User: The target is an RNase H type-1 domain-containing protein: MKLTIQTDGGARGNPGPSGIGVVITDEKRTTIKEISEYIGKATNNQAEYIALIRGLEEAKKLGAFEVSIVMDSELIIKQLKGEYKVRDAKLAVLFVKAWNMLQSFSSYSVKHVLRAKNKRADELVNEAIDQKI

The starting design is a 72-residue minibinder: QLTEQQKEDMALLKAAFKEFVKTSKENGEPITFKKFSKLMKFFGLDPDQMELYAENGGDEEFKELYKAMQNQ

Co-folded model of the target and the binder:
């Protein structure tokens, strides 16, 4: 089974109150799962990684062995491709967790999209933060 | 004496290695030098620097795991 994982993470302030949004769709573009979760205080980049990790966890629970990752963070996509180096120790911890999880899938791909193509994940982030603060 | 860059590299390596060990144990996967060496490239770290960090980092858990990996 192949799933597409669209994620977004964001903070109100950097760092600040943060949330994550995850949308998992199948090959027919049917929404299988949505996640909207408040994660406490984080930076924007930390929230983006936490959203990715949460999406990967859920895809594993759903039985996916191939995943396509879609994010509107060019920085994180380039870090996952090895094109940008991860030099912040806190981000490195999150990167390692995500990277290890990615190695457990039969195959994966990563893709950067513009924010306009990631609207639902962004909405879920805002819903999570708005409900909490 | 360690340079500021070496101190930053050591802190980064230590944080990455601790998480690598933790998540590998949670998944029931072996902890191998080959796998961690691939990971270090994403941080812009040279795997040959691991001995430097084991000797200067003061982390006995890291030192013991580094030794164990060398025997694989």
């Amino acid at each position: 089974m192949k799933l597409t994982i669209q994620t977004d993470g964001g903070a109100r302030g950097n760092p600040g109150p943060s949330g994550i949004g995850v949308v998992i769709t199948d090959e027919k573009r049917t929404t299988i799962k949505e996640i909207s979760e408040y994660i406490g205080k984080a930076t924007n980049n930390q929230a983006e990684y936490i959203a990715l990790i949460r999406g990967l966890e859920e895809a594993k629970k759903l039985g996916a062995f191939e995943v396509s990752i879609v994010m509107d963070s060019e920085l994180i996509i380039k870090q996952l491709k090895g094109e940008y180096k991860v030099r912040d120790a806190k981000l490195a911890v999150l990167f390692v967790k995500a990277w290890n999880m990615l190695q457990s899938f039969s195959s994966y791909s990563v893709k950067h999209v513009l924010r306009a193509k990631n609207k639902r994940a962004d909405e879920l982030v805002n819903e999570a933060i708005d409900q909490k603060i | 004496q360690l340079t500021e860059q070496q101190k930053e590299d050591m802190a980064l390596l230590k944080a990455a290695f601790k998480e690598f060990v933790k998540t590998s144990k949670e998944n029931g996967e072996p902890i191998t030098f080959k796998k961690f060496s691939k990971l270090m490239k994403f941080f812009g770290l040279d795997p040959d620097q691991m001995e430097l960090y084991a000797e200067n980092g003061g982390d006995e858990e890291f030192k013991e795991l580094y030794k164990a990996m060398q025997n694989q």

How does it sit on the target?

Expert: All structures here are computed models, and every verdict on binding is a prediction drawn from them, not a measurement.

The binder uses its first two helices. From helix 2, L39, F42 and F43 cover a hydrophobic target patch around F95, V96 and W99, while the backbone of residues 41 to 43 hydrogen-bonds to the target loop at K85 to R87. Helix 1 runs alongside, from a salt bridge between binder D9 and target R87 to a hydrogen bond between binder T23 and target N100.

User: What do K35R and M69A do together?

Expert: Binder K35, in helix 2, rests against target W99, while M69 in helix 4 has no consistent target contact. The pair is expected to help. R35 hydrogen-bonds to target N100, whose amide may suit arginine's long reach and many donors, though neither swap is tested alone. Both carry forward into the parent, the design on which the next variant is built and judged.

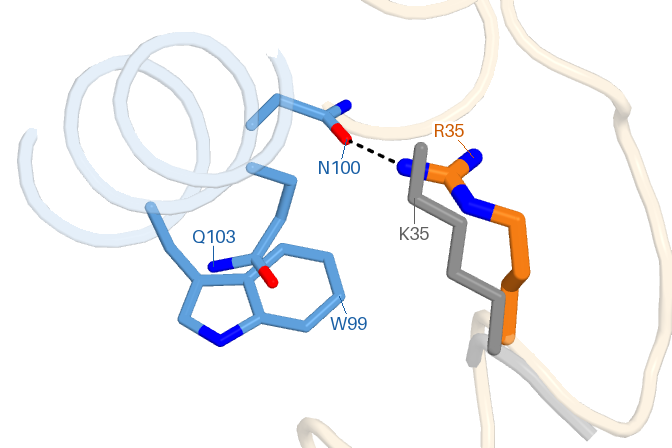
K35R near target W99, N100 and Q103, with the old side chain gray, the new one orange and target residues blue. Each close-up shows one of several predicted models, with close polar atoms joined by dashes; the text counts only contacts that most of the models share.

User: What about L12F with R35K?

Expert: Binder L12, in helix 1, touches target R87, and R35 bonds to target N100. This variant is a poorer predicted binder, so the parent stays. F12 reaches target R87, A89 and A92, and K35 meets target W99 and Q103 while still bonding to N100. Binder F20 gains contact with N100, but T23 loses its hydrogen bond there, which may outweigh the added packing. Either swap could be responsible.

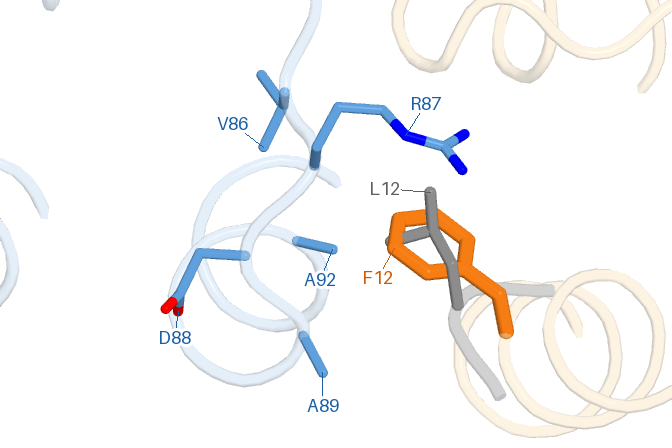
L12F beside target V86, R87, D88, A89 and A92.

User: And T23S alone?

Expert: Binder T23, in helix 1, lies against target K97 and N100 and hydrogen-bonds to the latter. The swap is predicted to be beneficial and joins the parent. S23 keeps the N100 interactions and leaves K97, while binder N27 and E29 gain contact with target M101 and Q103, respectively. Dropping the methyl while keeping the hydroxyl probably lets this end of the helix settle closer.

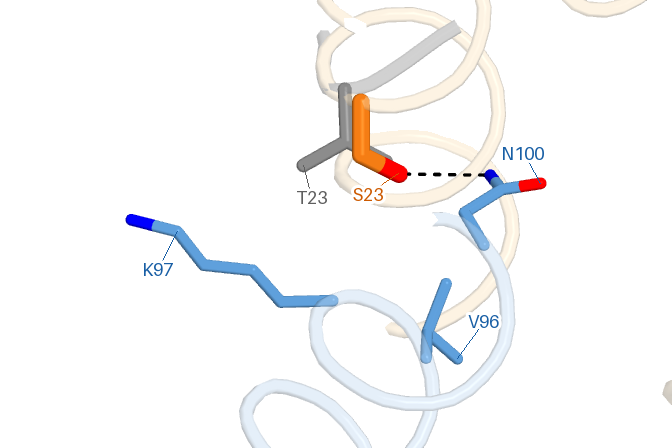
T23S with target V96, K97 and N100.

User: How does A16W fare?

Expert: Binder A16, in helix 1, only grazes target V96. The swap is expected to hurt badly and is dropped. W16 contacts target A92 and V93, but binder D9 and L12 both lose hold of target R87. The indole likely needs more room than this gap offers and levers the start of the helix away.

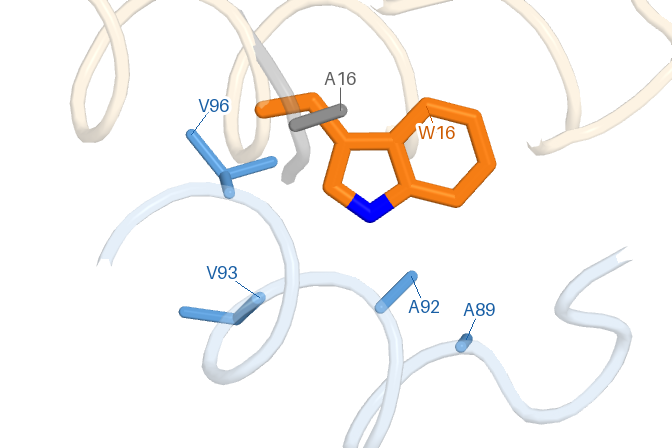
A16W among target A89, A92, V93 and V96.

User: What happens with E19P and K38M?

Expert: Binder E19, in helix 1, lies across target V93, V96 and K97, and K38 in helix 2 leans on target W99. The result is a much poorer predicted binder, and neither swap is kept. M38 still meets W99, but P19 merely brushes V93. Binder F20 and S23 lose their bonds to target N100, although D9 gains a salt bridge to target K85, and L12 and A16 reach target A92. Proline lacks a backbone NH and may distort the helix, shifting its seat.

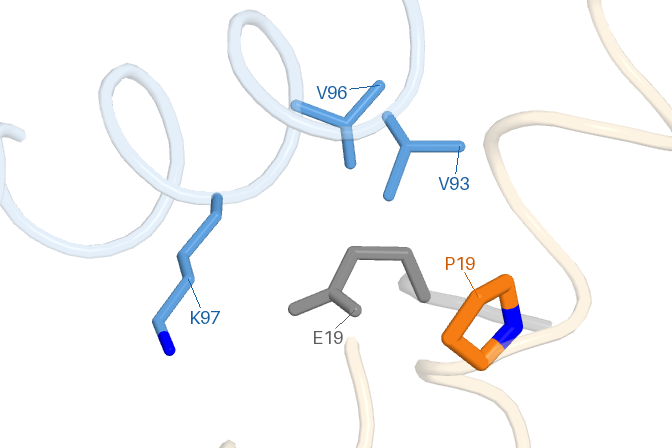
E19P facing target V93, V96 and K97.

User: And G44A?

Expert: Binder G44, in the loop after helix 2, skims target K85 and R87. The swap is predicted to be neutral, and neutral variants leave the parent unchanged. A44 rests against K85, a contact probably too minor to matter.

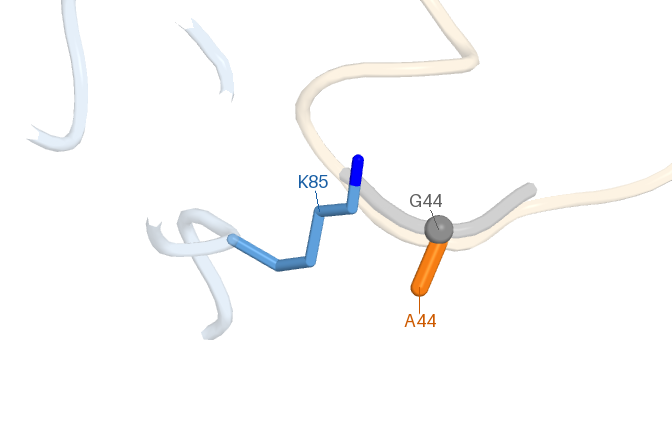
G44A next to target K85.

User: What about K18D with F43V?

Expert: Binder K18, in helix 1, has no regular target partner. F43, in helix 2, nestles among target V86, A92, F95 and V96, with its backbone bonded to R87. Predicted binding is about unchanged. D18 stays off the interface, and V43 gives up the ring's packing but keeps the backbone bond. Binder G44 adds its own backbone bond to R87.

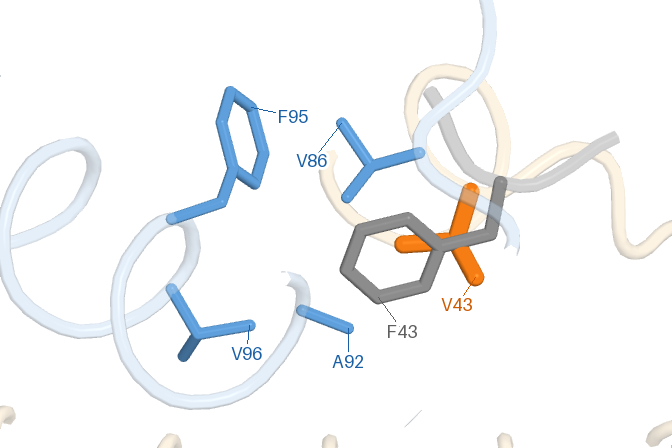
F43V with target V86, A92, F95 and V96.

User: And N27V with F43V?

Expert: Binder N27, late in helix 1, touches target M101, and F43 sits in that hydrophobic patch. The pair is expected to neither help nor hurt. V27 reaches target M101 and S104, while V43 retains only its backbone bond. Binder S23 gains target K97 and G44 bonds to target R87, but E29 loses target Q103, so gains and losses may cancel.

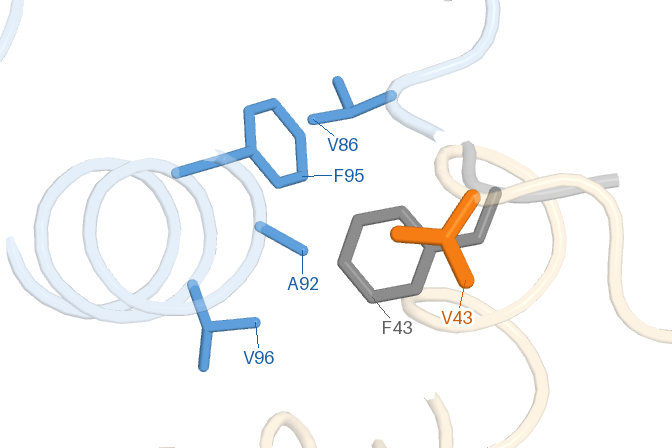
F43V beside target V86, A92, F95 and V96.

User: How do A15Y and F42Q fare?

Expert: Binder A15, in helix 1, scarcely reaches target V93. F42, in helix 2, fits against target G82, F95 and W99 and shares a backbone hydrogen bond with V86. The pair is predicted to be strongly deleterious and is discarded. Y15 touches target A89. Q42 keeps F95 and hydrogen-bonds to W99, but loses G82 and the V86 bond, and binder E29 leaves target Q103. Trading an aromatic ring for a polar amide in this hydrophobic spot is the likely cost, though A15Y may contribute.

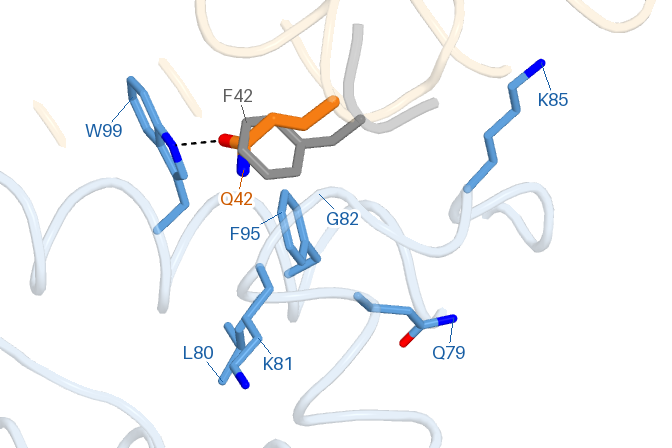
F42Q amid target Q79, L80, K81, G82, K85, F95 and W99.

User: What does E29L do with F43V?

Expert: Binder E29, in the loop after helix 1, lies against target Q103 and S104, and F43 covers the patch around target F95. Predicted binding stays level. L29 keeps both neighbors and adds target N100, while V43 again holds just its backbone bond. This suggests position 29 can do without its charge.

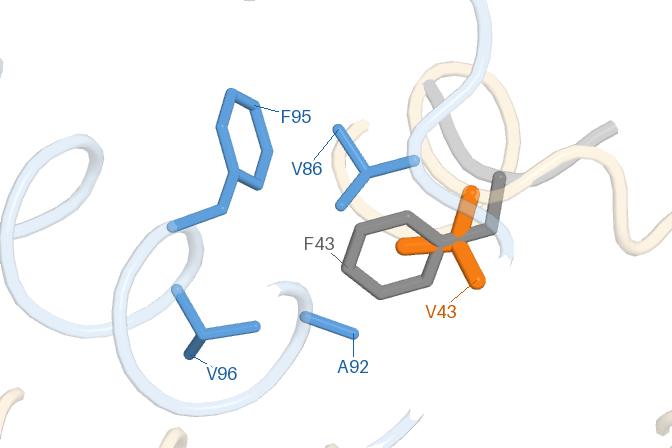
F43V near target V86, A92, F95 and V96.

User: And N27H with L39Y?

Expert: Binder N27 meets target M101, and L39 in helix 2 sits against target F95, V96 and W99. These swaps are expected to hurt, so the parent stands. H27 falls out of contact. Y39 keeps leucine's partners and hydrogen-bonds to target N100, but binder F20 and S24 lose their bonds to N100, and S23 its packing there. Binder L12 picks up target A92. The longer tyrosine may displace helix 1 from N100, although the histidine could also be at fault.

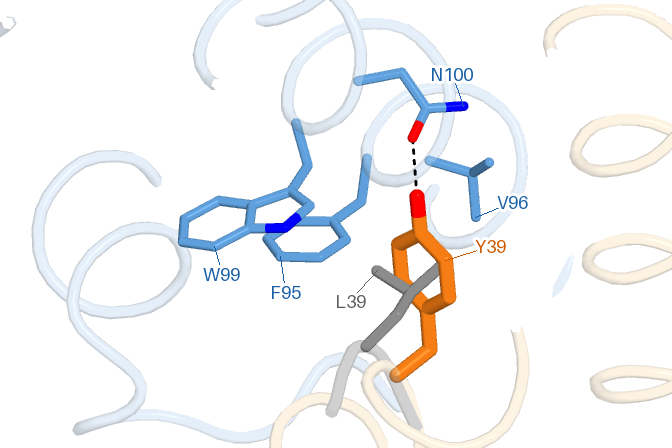
L39Y against target F95, V96, W99 and N100.

User: What does F43V do by itself?

Expert: The binder's F43 ring contacts target V86, A92, F95 and V96. Replacing it is predicted to be neutral. V43 loses that packing and preserves the backbone bond to target R87. The contacts don't explain why the loss costs so little, but the backbone may be what counts here.

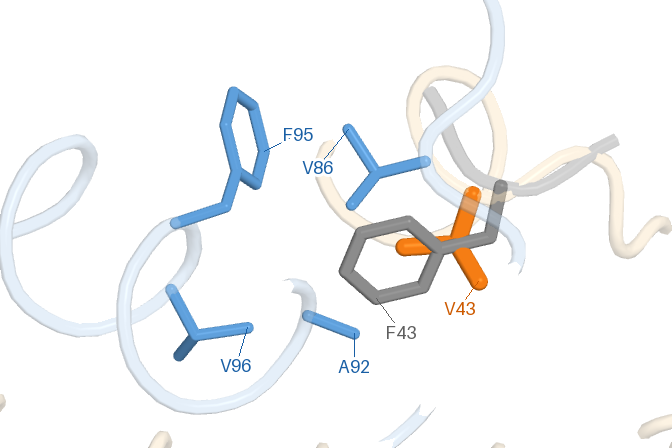
F43V alongside target V86, A92, F95 and V96.

User: What about K67E?

Expert: Binder K67, in helix 4, makes no lasting contact with the target. No real change in binding is expected. E67 makes none either, so the reversed charge is probably too remote to matter.

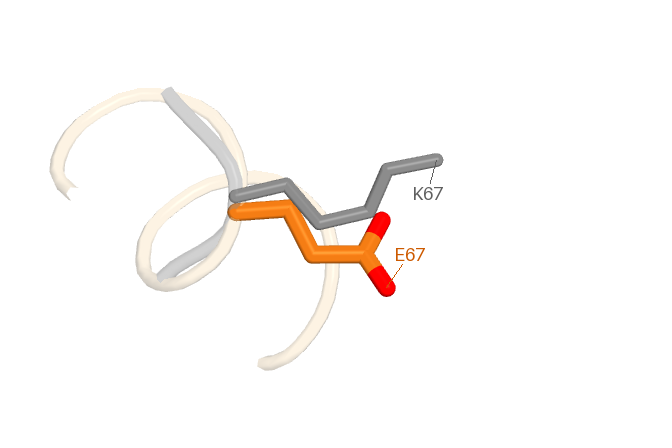
K67E, with no target residue close enough to draw.

User: And N27V alone?

Expert: Binder N27 rests on target M101. The variant is an equivalent predicted binder. V27 touches target N100, M101 and S104, and binder S23 gains target K97, but extra contact at this edge seems to add little.

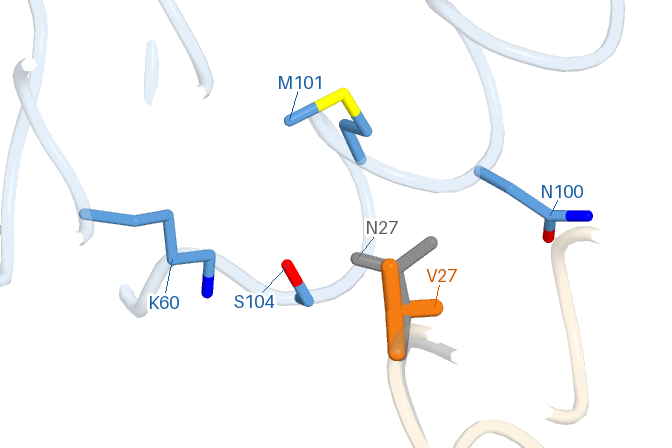
N27V with target K60, N100, M101 and S104.

User: What if D9W accompanies N27V?

Expert: In helix 1, binder D9 forms the salt bridge with target R87, and N27 touches target M101. The combination is predicted to be neutral. W9 finds no stable partner, and V27 again spans target N100, M101 and S104. Binder S23 gains target K97, while E29 loses target Q103. The salt bridge appears dispensable here, perhaps because water competes for both charges.

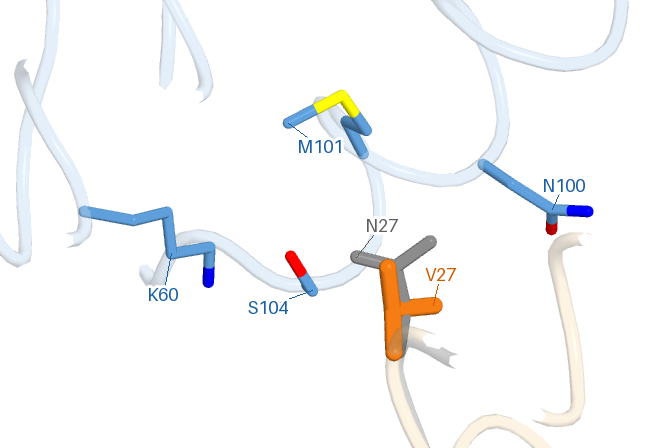
N27V beside target K60, N100, M101 and S104.

User: How about A11T?

Expert: Binder A11 is in helix 1 but does not engage the target. The swap is expected to make no appreciable difference. T11 also stays clear, and the helix apparently tolerates its branched side chain.

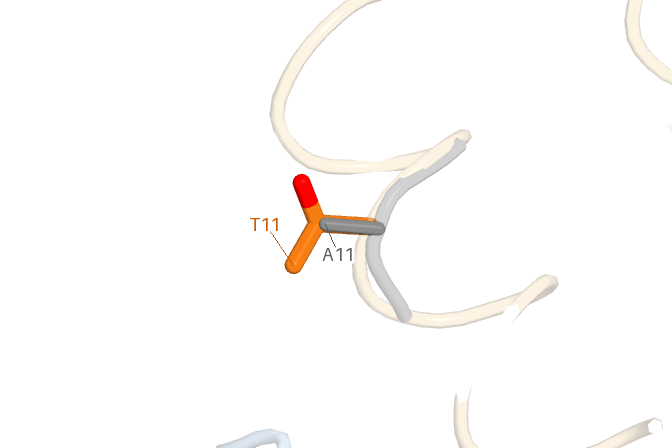
A11T, with no target residue within drawing range.

User: And L65I?

Expert: Binder L65, in helix 4, is off the interface. Predicted binding matches the parent's. I65 is a similar hydrophobic residue and remains out of contact. Binder E29 loses target Q103, seemingly at little cost.

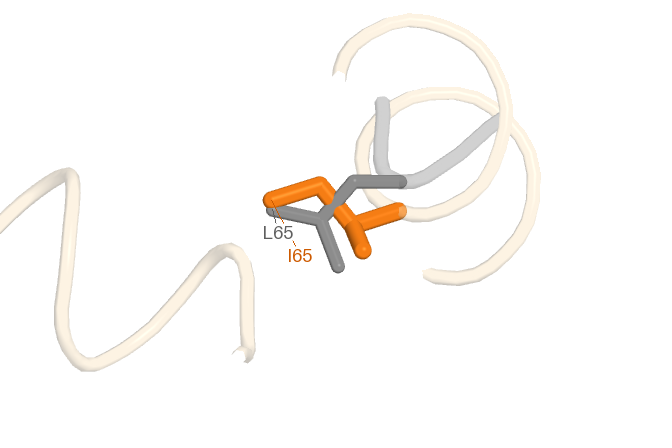
L65I, with no target residue near enough to show.

User: What do E19D and E29D do?

Expert: Binder E19 spans target V93, V96 and K97, and E29 meets target Q103 and S104. Shortening both is expected to hurt greatly, and the parent is retained. D19 keeps the valines but misses K97, and D29 only grazes target N100. Binder F20 loses its backbone bond to N100, and N27 leaves target M101. The charges are unchanged, so the likely causes are shorter reach or aspartate's poorer fit in a helix.

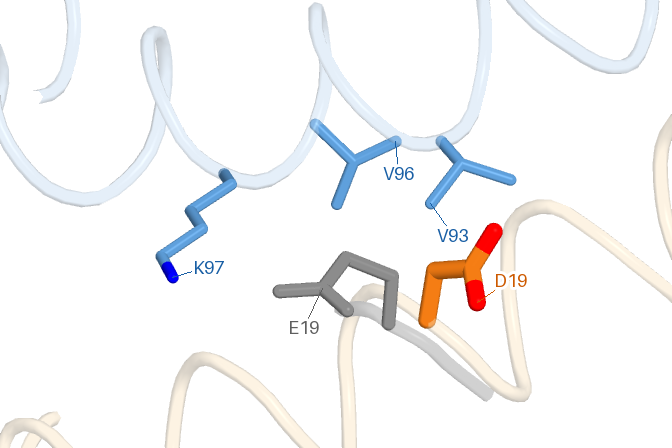
E19D opposite target V93, V96 and K97.

User: And E19D with E29G?

Expert: The same binder glutamates start against target V93, V96 and K97, and Q103 and S104. This is a far poorer predicted binder and is not kept. D19 again misses K97, and G29 has no dependable contact. E19D is a natural suspect, but both variants containing it also strip the packing at position 29, so the effects cannot be separated.

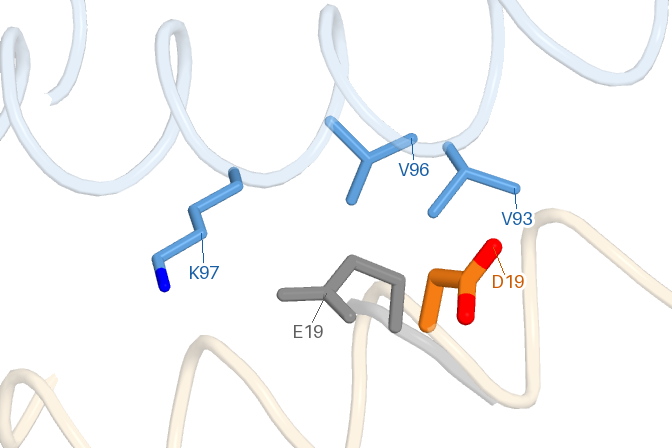
E19D with target V93, V96 and K97.

User: Which design comes out best overall?

Expert: The parent carrying T23S, K35R and M69A, a better predicted binder than the starting design, with a confidently modeled interface: QLTEQQKEDMALLKAAFKEFVKSSKENGEPITFKRFSKLMKFFGLDPDQMELYAENGGDEEFKELYKAAQNQ

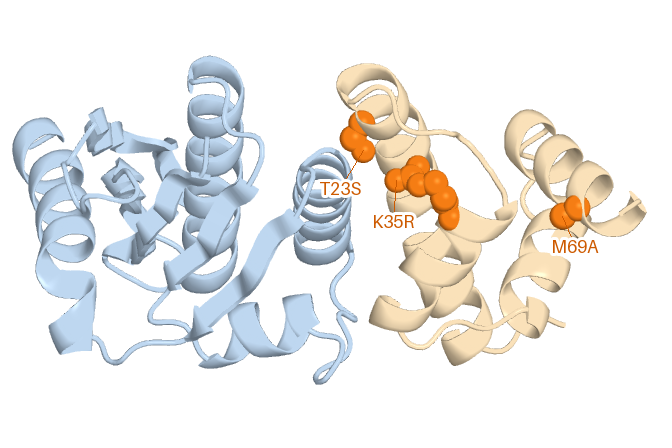
The final complex, with the target pale blue, the binder pale orange and side chains that differ from the start as orange spheres.

User: What does this target want from a binder?

Expert: The predictions favor hydrophobic cover for target F95, V96 and W99, supplied by binder L39 and an aromatic F42, beside backbone hydrogen bonds to the target's K85 to R87 loop. They also favor a polar network around target N100, formed by the binder's F20 backbone, S23, S24 and R35. The small hydroxyl side chain at 23 is the only gain traced to a single swap.

Binder positions 19 and 29 appear to need reach, with glutamate at 19 and glutamate or leucine at 29, while 16 does better small. Valine is tolerated at 27 and 43, and the D9 salt bridge seems optional.

The predictions argue against tryptophan at binder position 16 and, on the evidence of paired swaps, against proline or aspartate at 19, aspartate or glycine at 29, tyrosine at 39 and glutamine at 42. Above all, they favor keeping the hydrogen bonds around target N100 intact over adding contacts that disturb them.